# A nanobody against a DsrE family protein

The target is a DsrE family protein from a Micrarchaeota archaeon.

Target sequence: MAKMTVVIGSNEPEKAWNAFRFANLALEKKDSVTVFLMNSGVECLVDTGKFNVKTLSEKFESGGGKVLVCGTCIKSRNMDKVCDISNMETFYNLLMESDKPVYF

Starting nanobody, numbered sequentially along its chain: QVQLVESGGGLVQAGGSLRLSCAASGSIDYILAAGWYRQAPGKQRELVAAISSRDVTHYADSVKGRFTISRDNAKNTVYLQMNSLKPGDTAVYYCNLAAVIDFEVKFYWGQGTQVTVSS

Structure prediction before any mutation:
Amino acid sequence: MAKMTVVIGSNEPEKAWNAFRFANLALEKKDSVTVFLMNSGVECLVDTGKFNVKTLSEKFESGGGKVLVCGTCIKSRNMDKVCDISNMETFYNLLMESDKPVYF
Amino acid sequence: QVQLVESGGGLVQAGGSLRLSCAASGSIDYILAAGWYRQAPGKQRELVAAISSRDVTHYADSVKGRFTISRDNAKNTVYLQMNSLKPGDTAVYYCNLAAVIDFEVKFYWGQGTQVTVSS
């Protein structure tokens, strides 16, 4: 059983879709998996018909996965300022505790 | 703790309009994404409309130009305006939210509201 962190850093539907496909596979392998959304990746949880990322992320969460978001990245996308100290600490700790960090 | 209350469904004649609402009760920091889905008897549930936190929208081809999804984050509410309704739009309509609570994403479904379009 490994601790895996999957980072989604961009709002590209196919990338996010594959990230959650991989995260779901890791859950089936009995790994502990956290998905961290940052940058424009905080916008990725949308079903488009072709790439149904929200549906896969809901399956992931119901299967015991955890989806965390960068709070400052959400705020900065509604403002022209970036202000984040606490979420970077969370991200650092996630990665330092992770056996397998993966970036998409 | 968080419950979605759907309203606005019912019986309407073809060509008519309905406005569905999906209001989240409880504490939500942000709505990252929302969607309306529908399921007719004997069919699989299908996406009708989706909206992102930046108001980027997607629609099923069957409803484009007739349906509009919108949201009001201050009220944690998502809407579906349905115009020019057709008998083929008859279904149970469900809303789904991807919402943030304490930096964690949680997913919520409404109970469904029946829309029936008579010819």

All structures and binding effects here are computed predictions, not experimental measurements.

## CDR1, CDR3 and the target helices

What happens with Ala98→Glu and Phe107→Tyr? In the binder's CDR3, Ala98 touches target Leu45 and Lys54, while Phe107 lies against helix residues Lys54, Ser57, Glu58 and Glu61.

Result: The modelled interface deteriorates sharply, and no reliable pose emerges. A charge beside target Leu45 may be costly, but either substitution could be responsible.

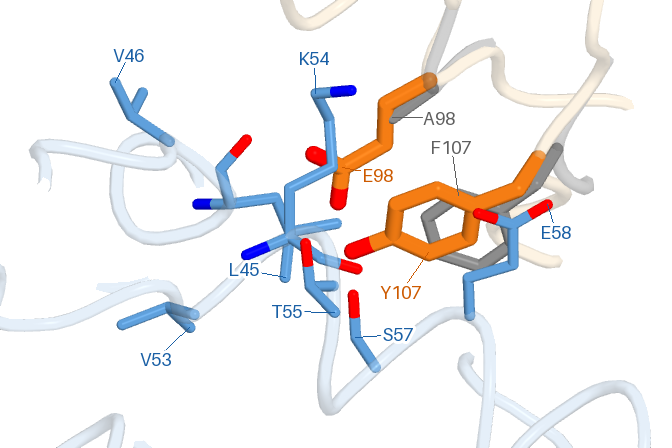
Ala98→Glu and Phe107→Tyr are overlaid on the earlier pose near target Leu45, Lys54 and Glu58, with old side chains gray, new ones orange and target residues blue. Here and below, any dashes link polar atoms that lie close in one sampled model; only those that persist from model to model count as bonds in the text.

How do Ala33→Tyr and Asn96→Gln fare? Ala33 in CDR1 rests on target Leu45, and Asn96 in CDR3 hydrogen-bonds to target Lys54.

Result: The pair is computed to be strongly unfavorable, with no dependable placement of the binder. Both side chains grow, so crowding is plausible.

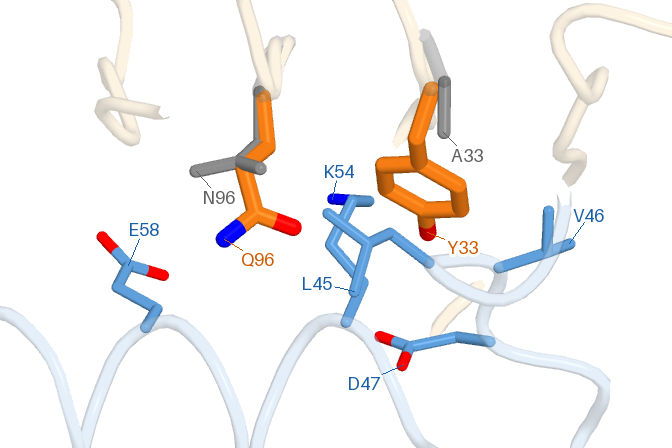
Ala33→Tyr and Asn96→Gln are overlaid on the earlier pose near target Leu45 and Lys54.

What if Tyr30→Lys accompanies Phe107→Tyr? Tyr30 in CDR1 contacts target Ile74, and Phe107 covers the helix around target Glu58.

Result: This mutant is predicted to impair binding severely, and its pose is uncertain. Tyr107 comes under suspicion again, though it is never tested alone. The starting design remains the incumbent, the best so far.

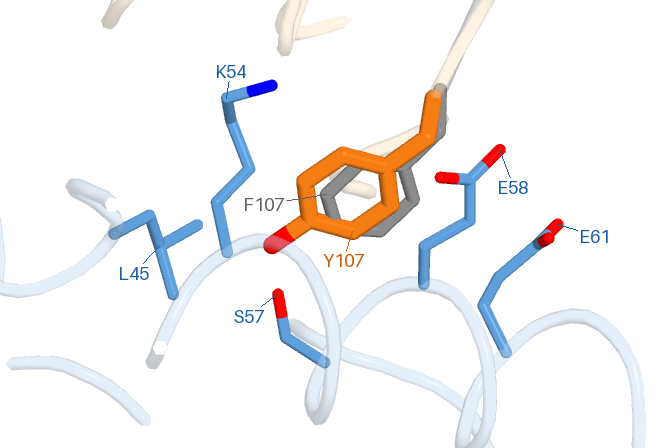
Phe107→Tyr is overlaid on the earlier pose beside target Lys54, Ser57, Glu58 and Glu61.

## Around target Glu43 and Glu58

What do Arg54→Thr and Asp55→Gly do in CDR2? Arg54 touches target Glu43 but sits near the like charge of target Arg77. Asp55 has no lasting contact.

Result: The modelled interface improves, and this mutant becomes the incumbent. Thr54 hydrogen-bonds to Glu43, Gly55 stays clear of the target, and binder Tyr30 gains a hydrogen bond to target Asn78. Relief of repulsion may contribute, although glycine's flexibility could also matter.

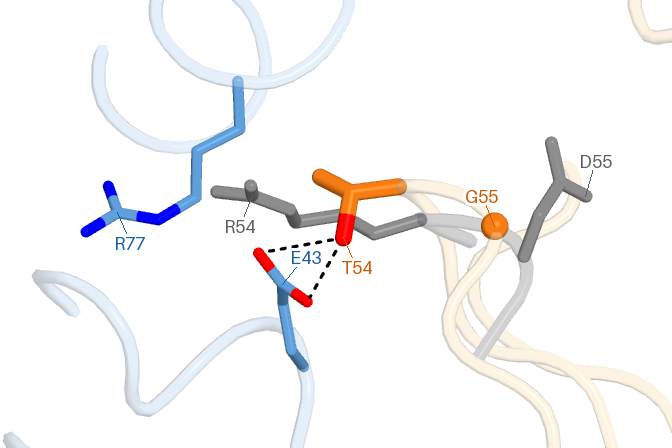
Arg54→Thr and Asp55→Gly are shown with target Glu43 and Arg77.

How does Phe107→Leu compare? The binder's ring spans the target helix from Lys54 to Glu61.

Result: The substitution is expected to hurt. Leu107 retains most of the packing and makes a backbone hydrogen bond to Glu61, but binder Lys106 loses its salt bridge to that residue. A flat ring may fit this surface better than a branched chain.

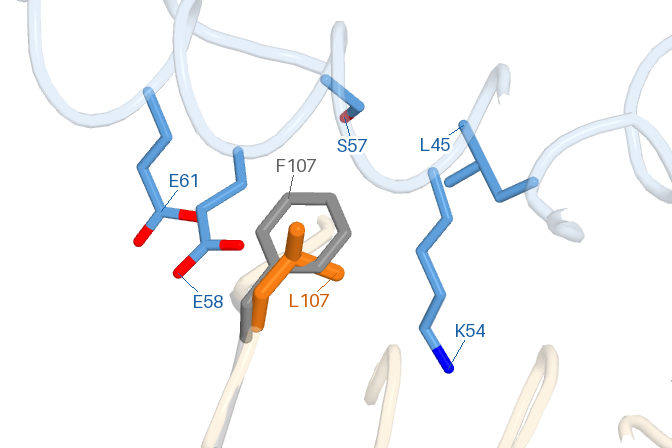
Phe107→Leu is shown against target Lys54, Ser57, Glu58 and Glu61.

What follows from Ser52→Arg, Ser53→Val and Phe107→His? The CDR2 serines only graze the target, Ser52 at Glu43 and Val46, Ser53 at Glu43 and Asn78. Phe107 lies along the Lys54–Glu61 helix.

Result: Together they are predicted to improve binding, and all are carried forward. Arg52 hydrogen-bonds to the Glu43 backbone and leans on Val46, while Val53 settles against Glu43 and Asn78. His107 keeps a ring on the helix and hydrogen-bonds to Ser57 and, through backbone, to Glu61. Fuller contact may explain the gain, but no single substitution can claim it.

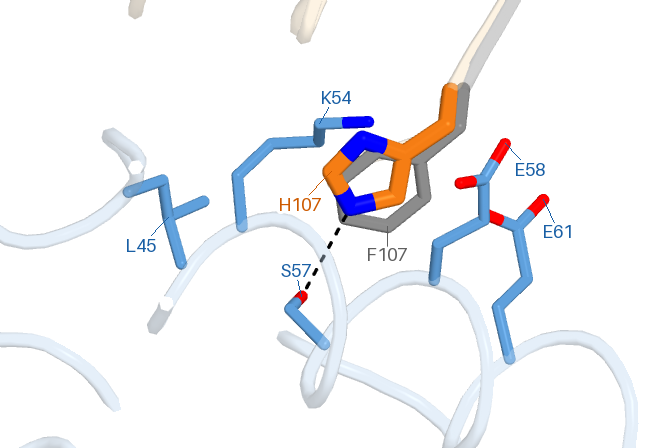
Phe107→His is shown beside target Lys54, Ser57, Glu58 and Glu61.

What about Tyr30→His with Arg52→Glu? Tyr30 now touches target Ile74 and hydrogen-bonds to Lys75, while Arg52 engages target Val46 and the Glu43 backbone.

Result: This combination is computed to be unfavorable. His30 contacts Ile74, Met79 and Lys81. Glu52 brings a negative charge close to Glu43, and binder Thr54 loses its hydrogen bond there, so repulsion is a likely contributor.

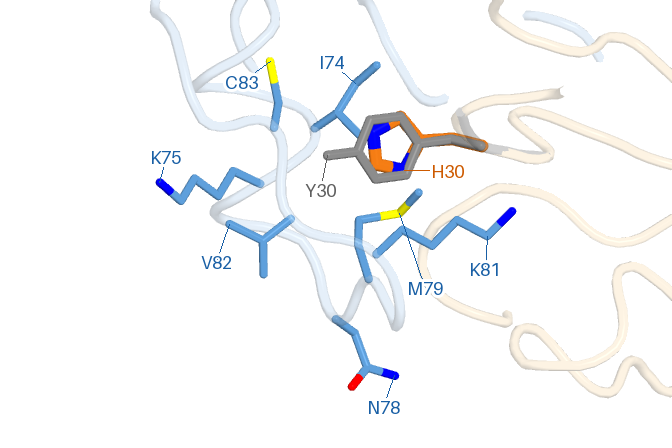
Tyr30→His is shown near target Ile74, Lys75, Met79 and Lys81.

## The target's Lys66–Val69 strand and its surroundings

What is the effect of Leu32→Tyr? This CDR1 leucine sits against target Val42, Val69 and Ile74.

Result: The modelled interface deteriorates badly. Tyr32 hydrogen-bonds to the Val42 backbone and touches Leu45 and Ile74, but the pose shifts. Binder Ala33 leaves target Leu45, and framework Tyr37 loses its hydrogen bond to target Asp47. The ring is probably too large for this hydrophobic site.

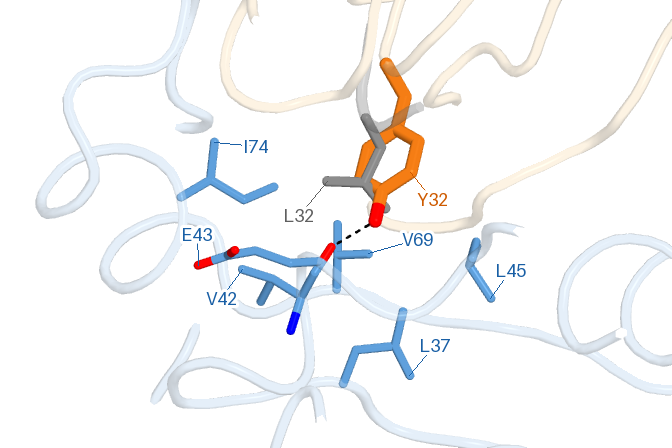
Leu32→Tyr is shown among target Val42, Leu45, Val69 and Ile74.

Does Lys106→Arg matter? In the incumbent, this CDR3 lysine only brushes target Glu61.

Result: Predicted binding is essentially unchanged, so Lys106 stays. Arg106 lies more closely against Glu61, but either positive side chain seems to serve.

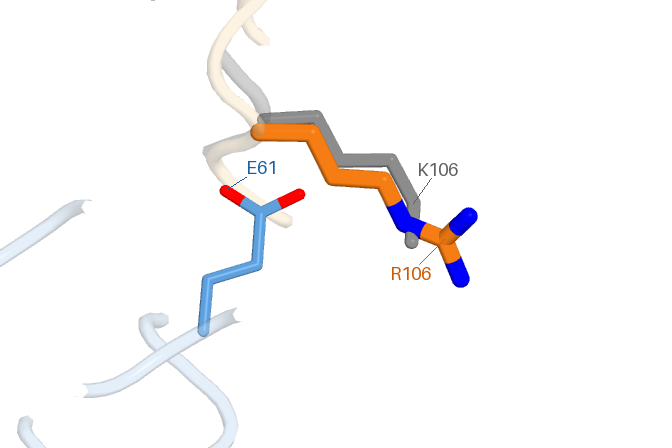
Lys106→Arg is shown beside target Glu61.

How do Arg52→Lys and Val105→Met compare with the incumbent? Arg52 contacts target Glu43 and Val46. Val105 in CDR3 pairs its backbone with target Val67 and touches Leu45, Val67 and Val69.

Result: The pair is expected to hurt. Lys52 keeps the charge but loses the hydrogen bond to the Glu43 backbone, and Met105 keeps the backbone pairing but loses Val69. The binder framework also lets go of target Asp47. Side-chain shape may matter at either position.

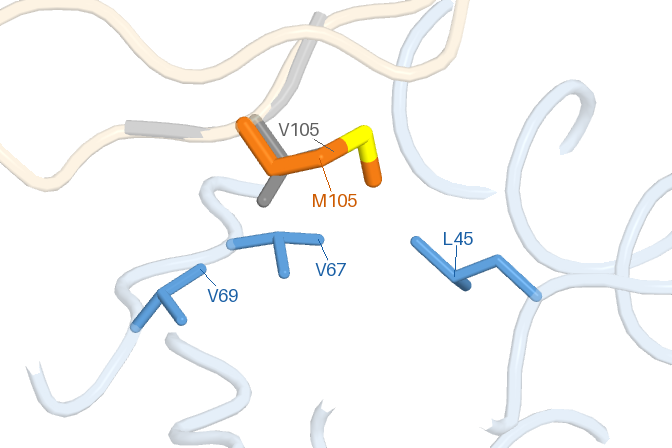
Val105→Met is shown with target Leu45, Val67 and Val69.

What does Val53→Arg bring? The binder's valine rests against target Glu43 and Asn78.

Result: Binding is predicted to be greatly impaired, even though Arg53 forms a salt bridge with Glu43. The Asn78 contact disappears, and binder Thr54 leaves target Arg77. A long, charged side chain may disturb the loop's fit by more than the ion pair repays.

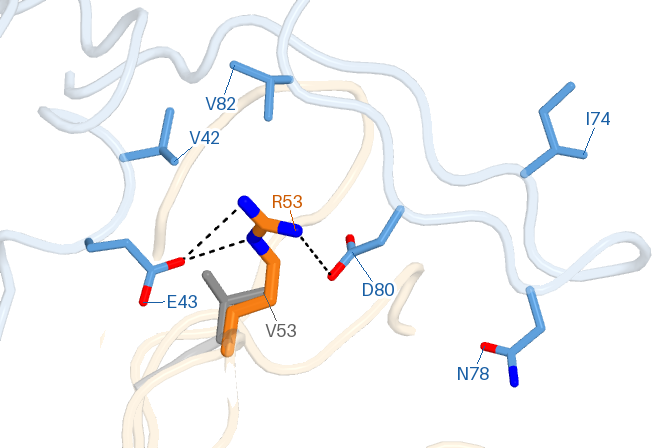
Val53→Arg is shown near target Glu43, Ile74 and Asn78.

And Glu104→Val? This CDR3 glutamate lies across Lys66 and Leu68 on the target strand.

Result: The substitution is computed to be favorable and joins the incumbent. Val104 touches only Leu68. Valine favors an extended backbone and offers a nonpolar surface, which probably suits this strand better than a charge does.

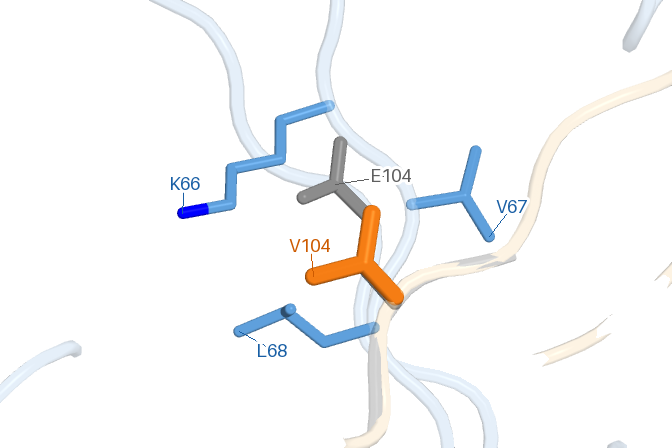
Glu104→Val is shown against target Lys66, Val67 and Leu68.

## Target Ile74, Glu43 and nearby loops

What comes of Tyr30→His, Ile51→Val and Thr54→Ile? Tyr30 now covers target Ile74, Met79 and Val82. Ile51 in CDR2 skims target Val46, and Thr54 hydrogen-bonds to target Glu43 while touching Arg77.

Result: The modelled interface deteriorates markedly. His30 trades Val82 for Cys83 and a hydrogen bond to the Lys81 backbone, and Val51 makes no steady contact. Ile54 keeps its packing but lacks a hydroxyl for Glu43, one possible cause among several.

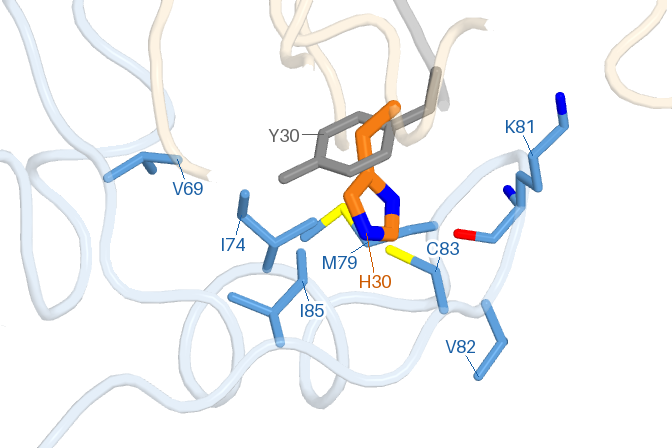
Tyr30→His is shown among target Ile74, Met79, Lys81, Val82 and Cys83.

How does CDR2 respond to Thr54→Arg and Val56→Thr? Thr54 contacts target Glu43 and Arg77, whereas Val56 has no regular partner.

Result: This mutant is predicted to impair binding, although Arg54 forms a salt bridge with Glu43 and Thr56 hydrogen-bonds to it. Binder His58 loses its hydrogen bond to the target Thr48 backbone, and binder Phe103 leaves target Ile85. These distant losses may outweigh the local gains.

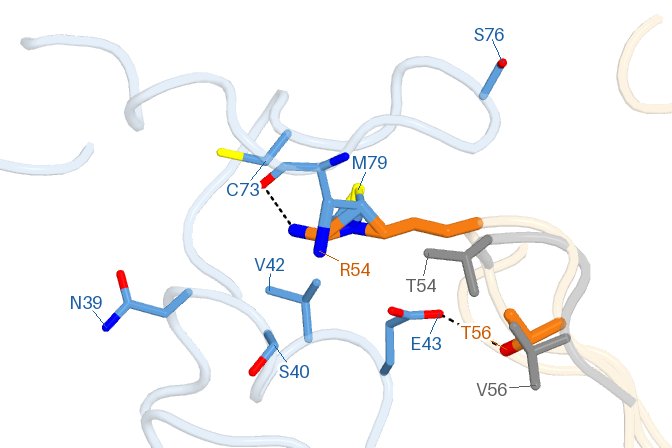
Thr54→Arg and Val56→Thr are shown near target Val42 and Glu43.

What about Leu32→Val, Phe103→Trp and His107→Ser? Leu32 touches target Val69 and Ile74. Phe103 in CDR3 pairs its backbone with target Val69 and contacts Gly71, Cys83, Ile85 and Asn87. His107 lies on the Lys54–Glu61 helix.

Result: The combination is expected to hurt considerably. Val32 loses Val69, and Trp103 loses Cys83 and Ile85. Ser107 hydrogen-bonds to Lys54 and Glu58 but gives up Ser57, while binder Tyr37 separates from target Lys54. Poorer packing at several sites is a plausible cause.

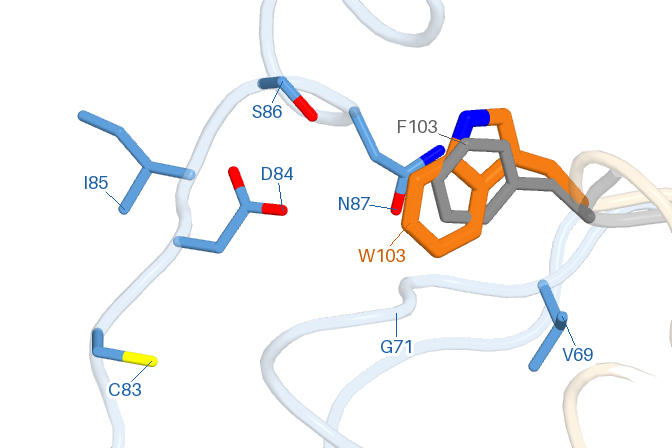
Phe103→Trp is shown near target Val69, Gly71, Cys83, Ile85 and Asn87.

What happens when Leu32→Tyr is paired with Thr54→Tyr? Leu32 rests on target Val69 and Ile74, and Thr54 on target Glu43 and Arg77.

Result: The pair is computed to be highly unfavorable, and no trustworthy pose is found. Tyr32 is damaging by itself, so little can be concluded about Tyr54.

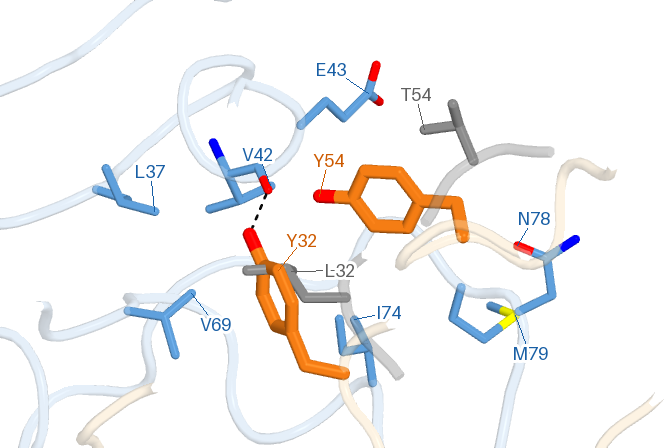
Leu32→Tyr and Thr54→Tyr are overlaid on the earlier pose near target Glu43, Val69 and Ile74.

How do Tyr30→Ile, Phe103→Gly and Val104→Thr fare? Tyr30 covers target Ile74, Met79 and Val82, Phe103 reaches target Gly71, Cys83, Ile85 and Asn87, and Val104 touches target Leu68.

Result: The modelled interface deteriorates. Ile30 retains only Ile74, Gly103 keeps just the backbone pairing with Val69, and Thr104 touches Lys66 instead of Leu68. Lost nonpolar contact is the likely cost, though its share at each position is unknown.

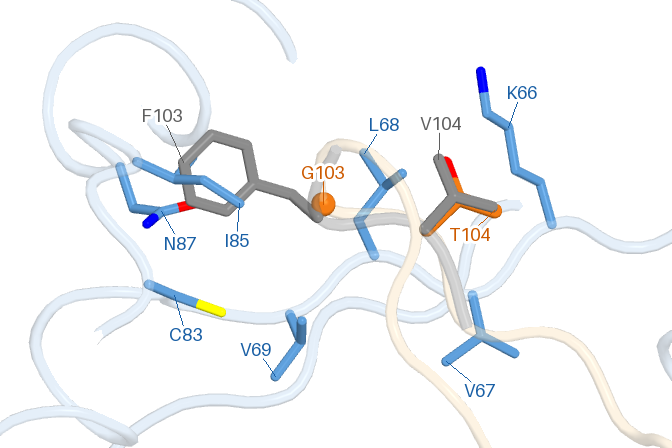
Phe103→Gly and Val104→Thr are shown with target Lys66, Leu68, Val69 and Ile85.

## What the target asks of a binder

The best design carries Ser52→Arg, Ser53→Val, Arg54→Thr, Asp55→Gly, Glu104→Val and Phe107→His. It has a confidently modelled interface and is predicted to bind far better than the starting nanobody.

Final sequence: QVQLVESGGGLVQAGGSLRLSCAASGSIDYILAAGWYRQAPGKQRELVAAIRVTGVTHYADSVKGRFTISRDNAKNTVYLQMNSLKPGDTAVYYCNLAAVIDFVVKHYWGQGTQVTVSS

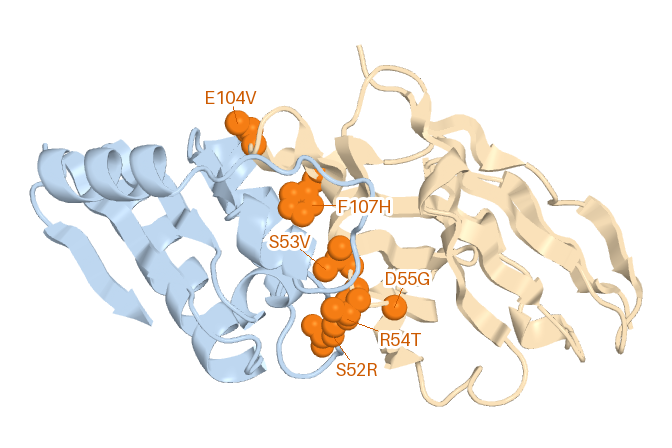
The final complex shows the target in pale blue, the binder in pale orange and the side chains that differ from the start as orange spheres.

The predictions favor a CDR3 that pairs its backbone with target Val67 and Val69, using Phe103, Val104 and Val105 for nonpolar packing. Of these, only Val104 has its benefit isolated. On the neighboring helix they favor histidine or phenylalanine at binder position 107, with lysine or arginine at 106. Framework Tyr37 and Trp109 supply hydrogen bonds to target Asp47, Lys54 and Glu58.

Around target Ile74, the preferred binder residues are aromatic Tyr30, medium-sized Leu32 and compact Val53, which in the final model touches Ile74 and Met79. Target Glu43 appears best served by hydrogen bonds from Arg52 and the small, polar Thr54.

Tested singly, tyrosine at binder position 32, arginine at 53 and leucine at 107 are all predicted to impair binding. Evidence from combined substitutions also cautions against acid at 52, tyrosine at 107 and larger residues at 33, 96 and 98. In these models, a new salt bridge or hydrogen bond seldom compensates for disturbing the surrounding fit.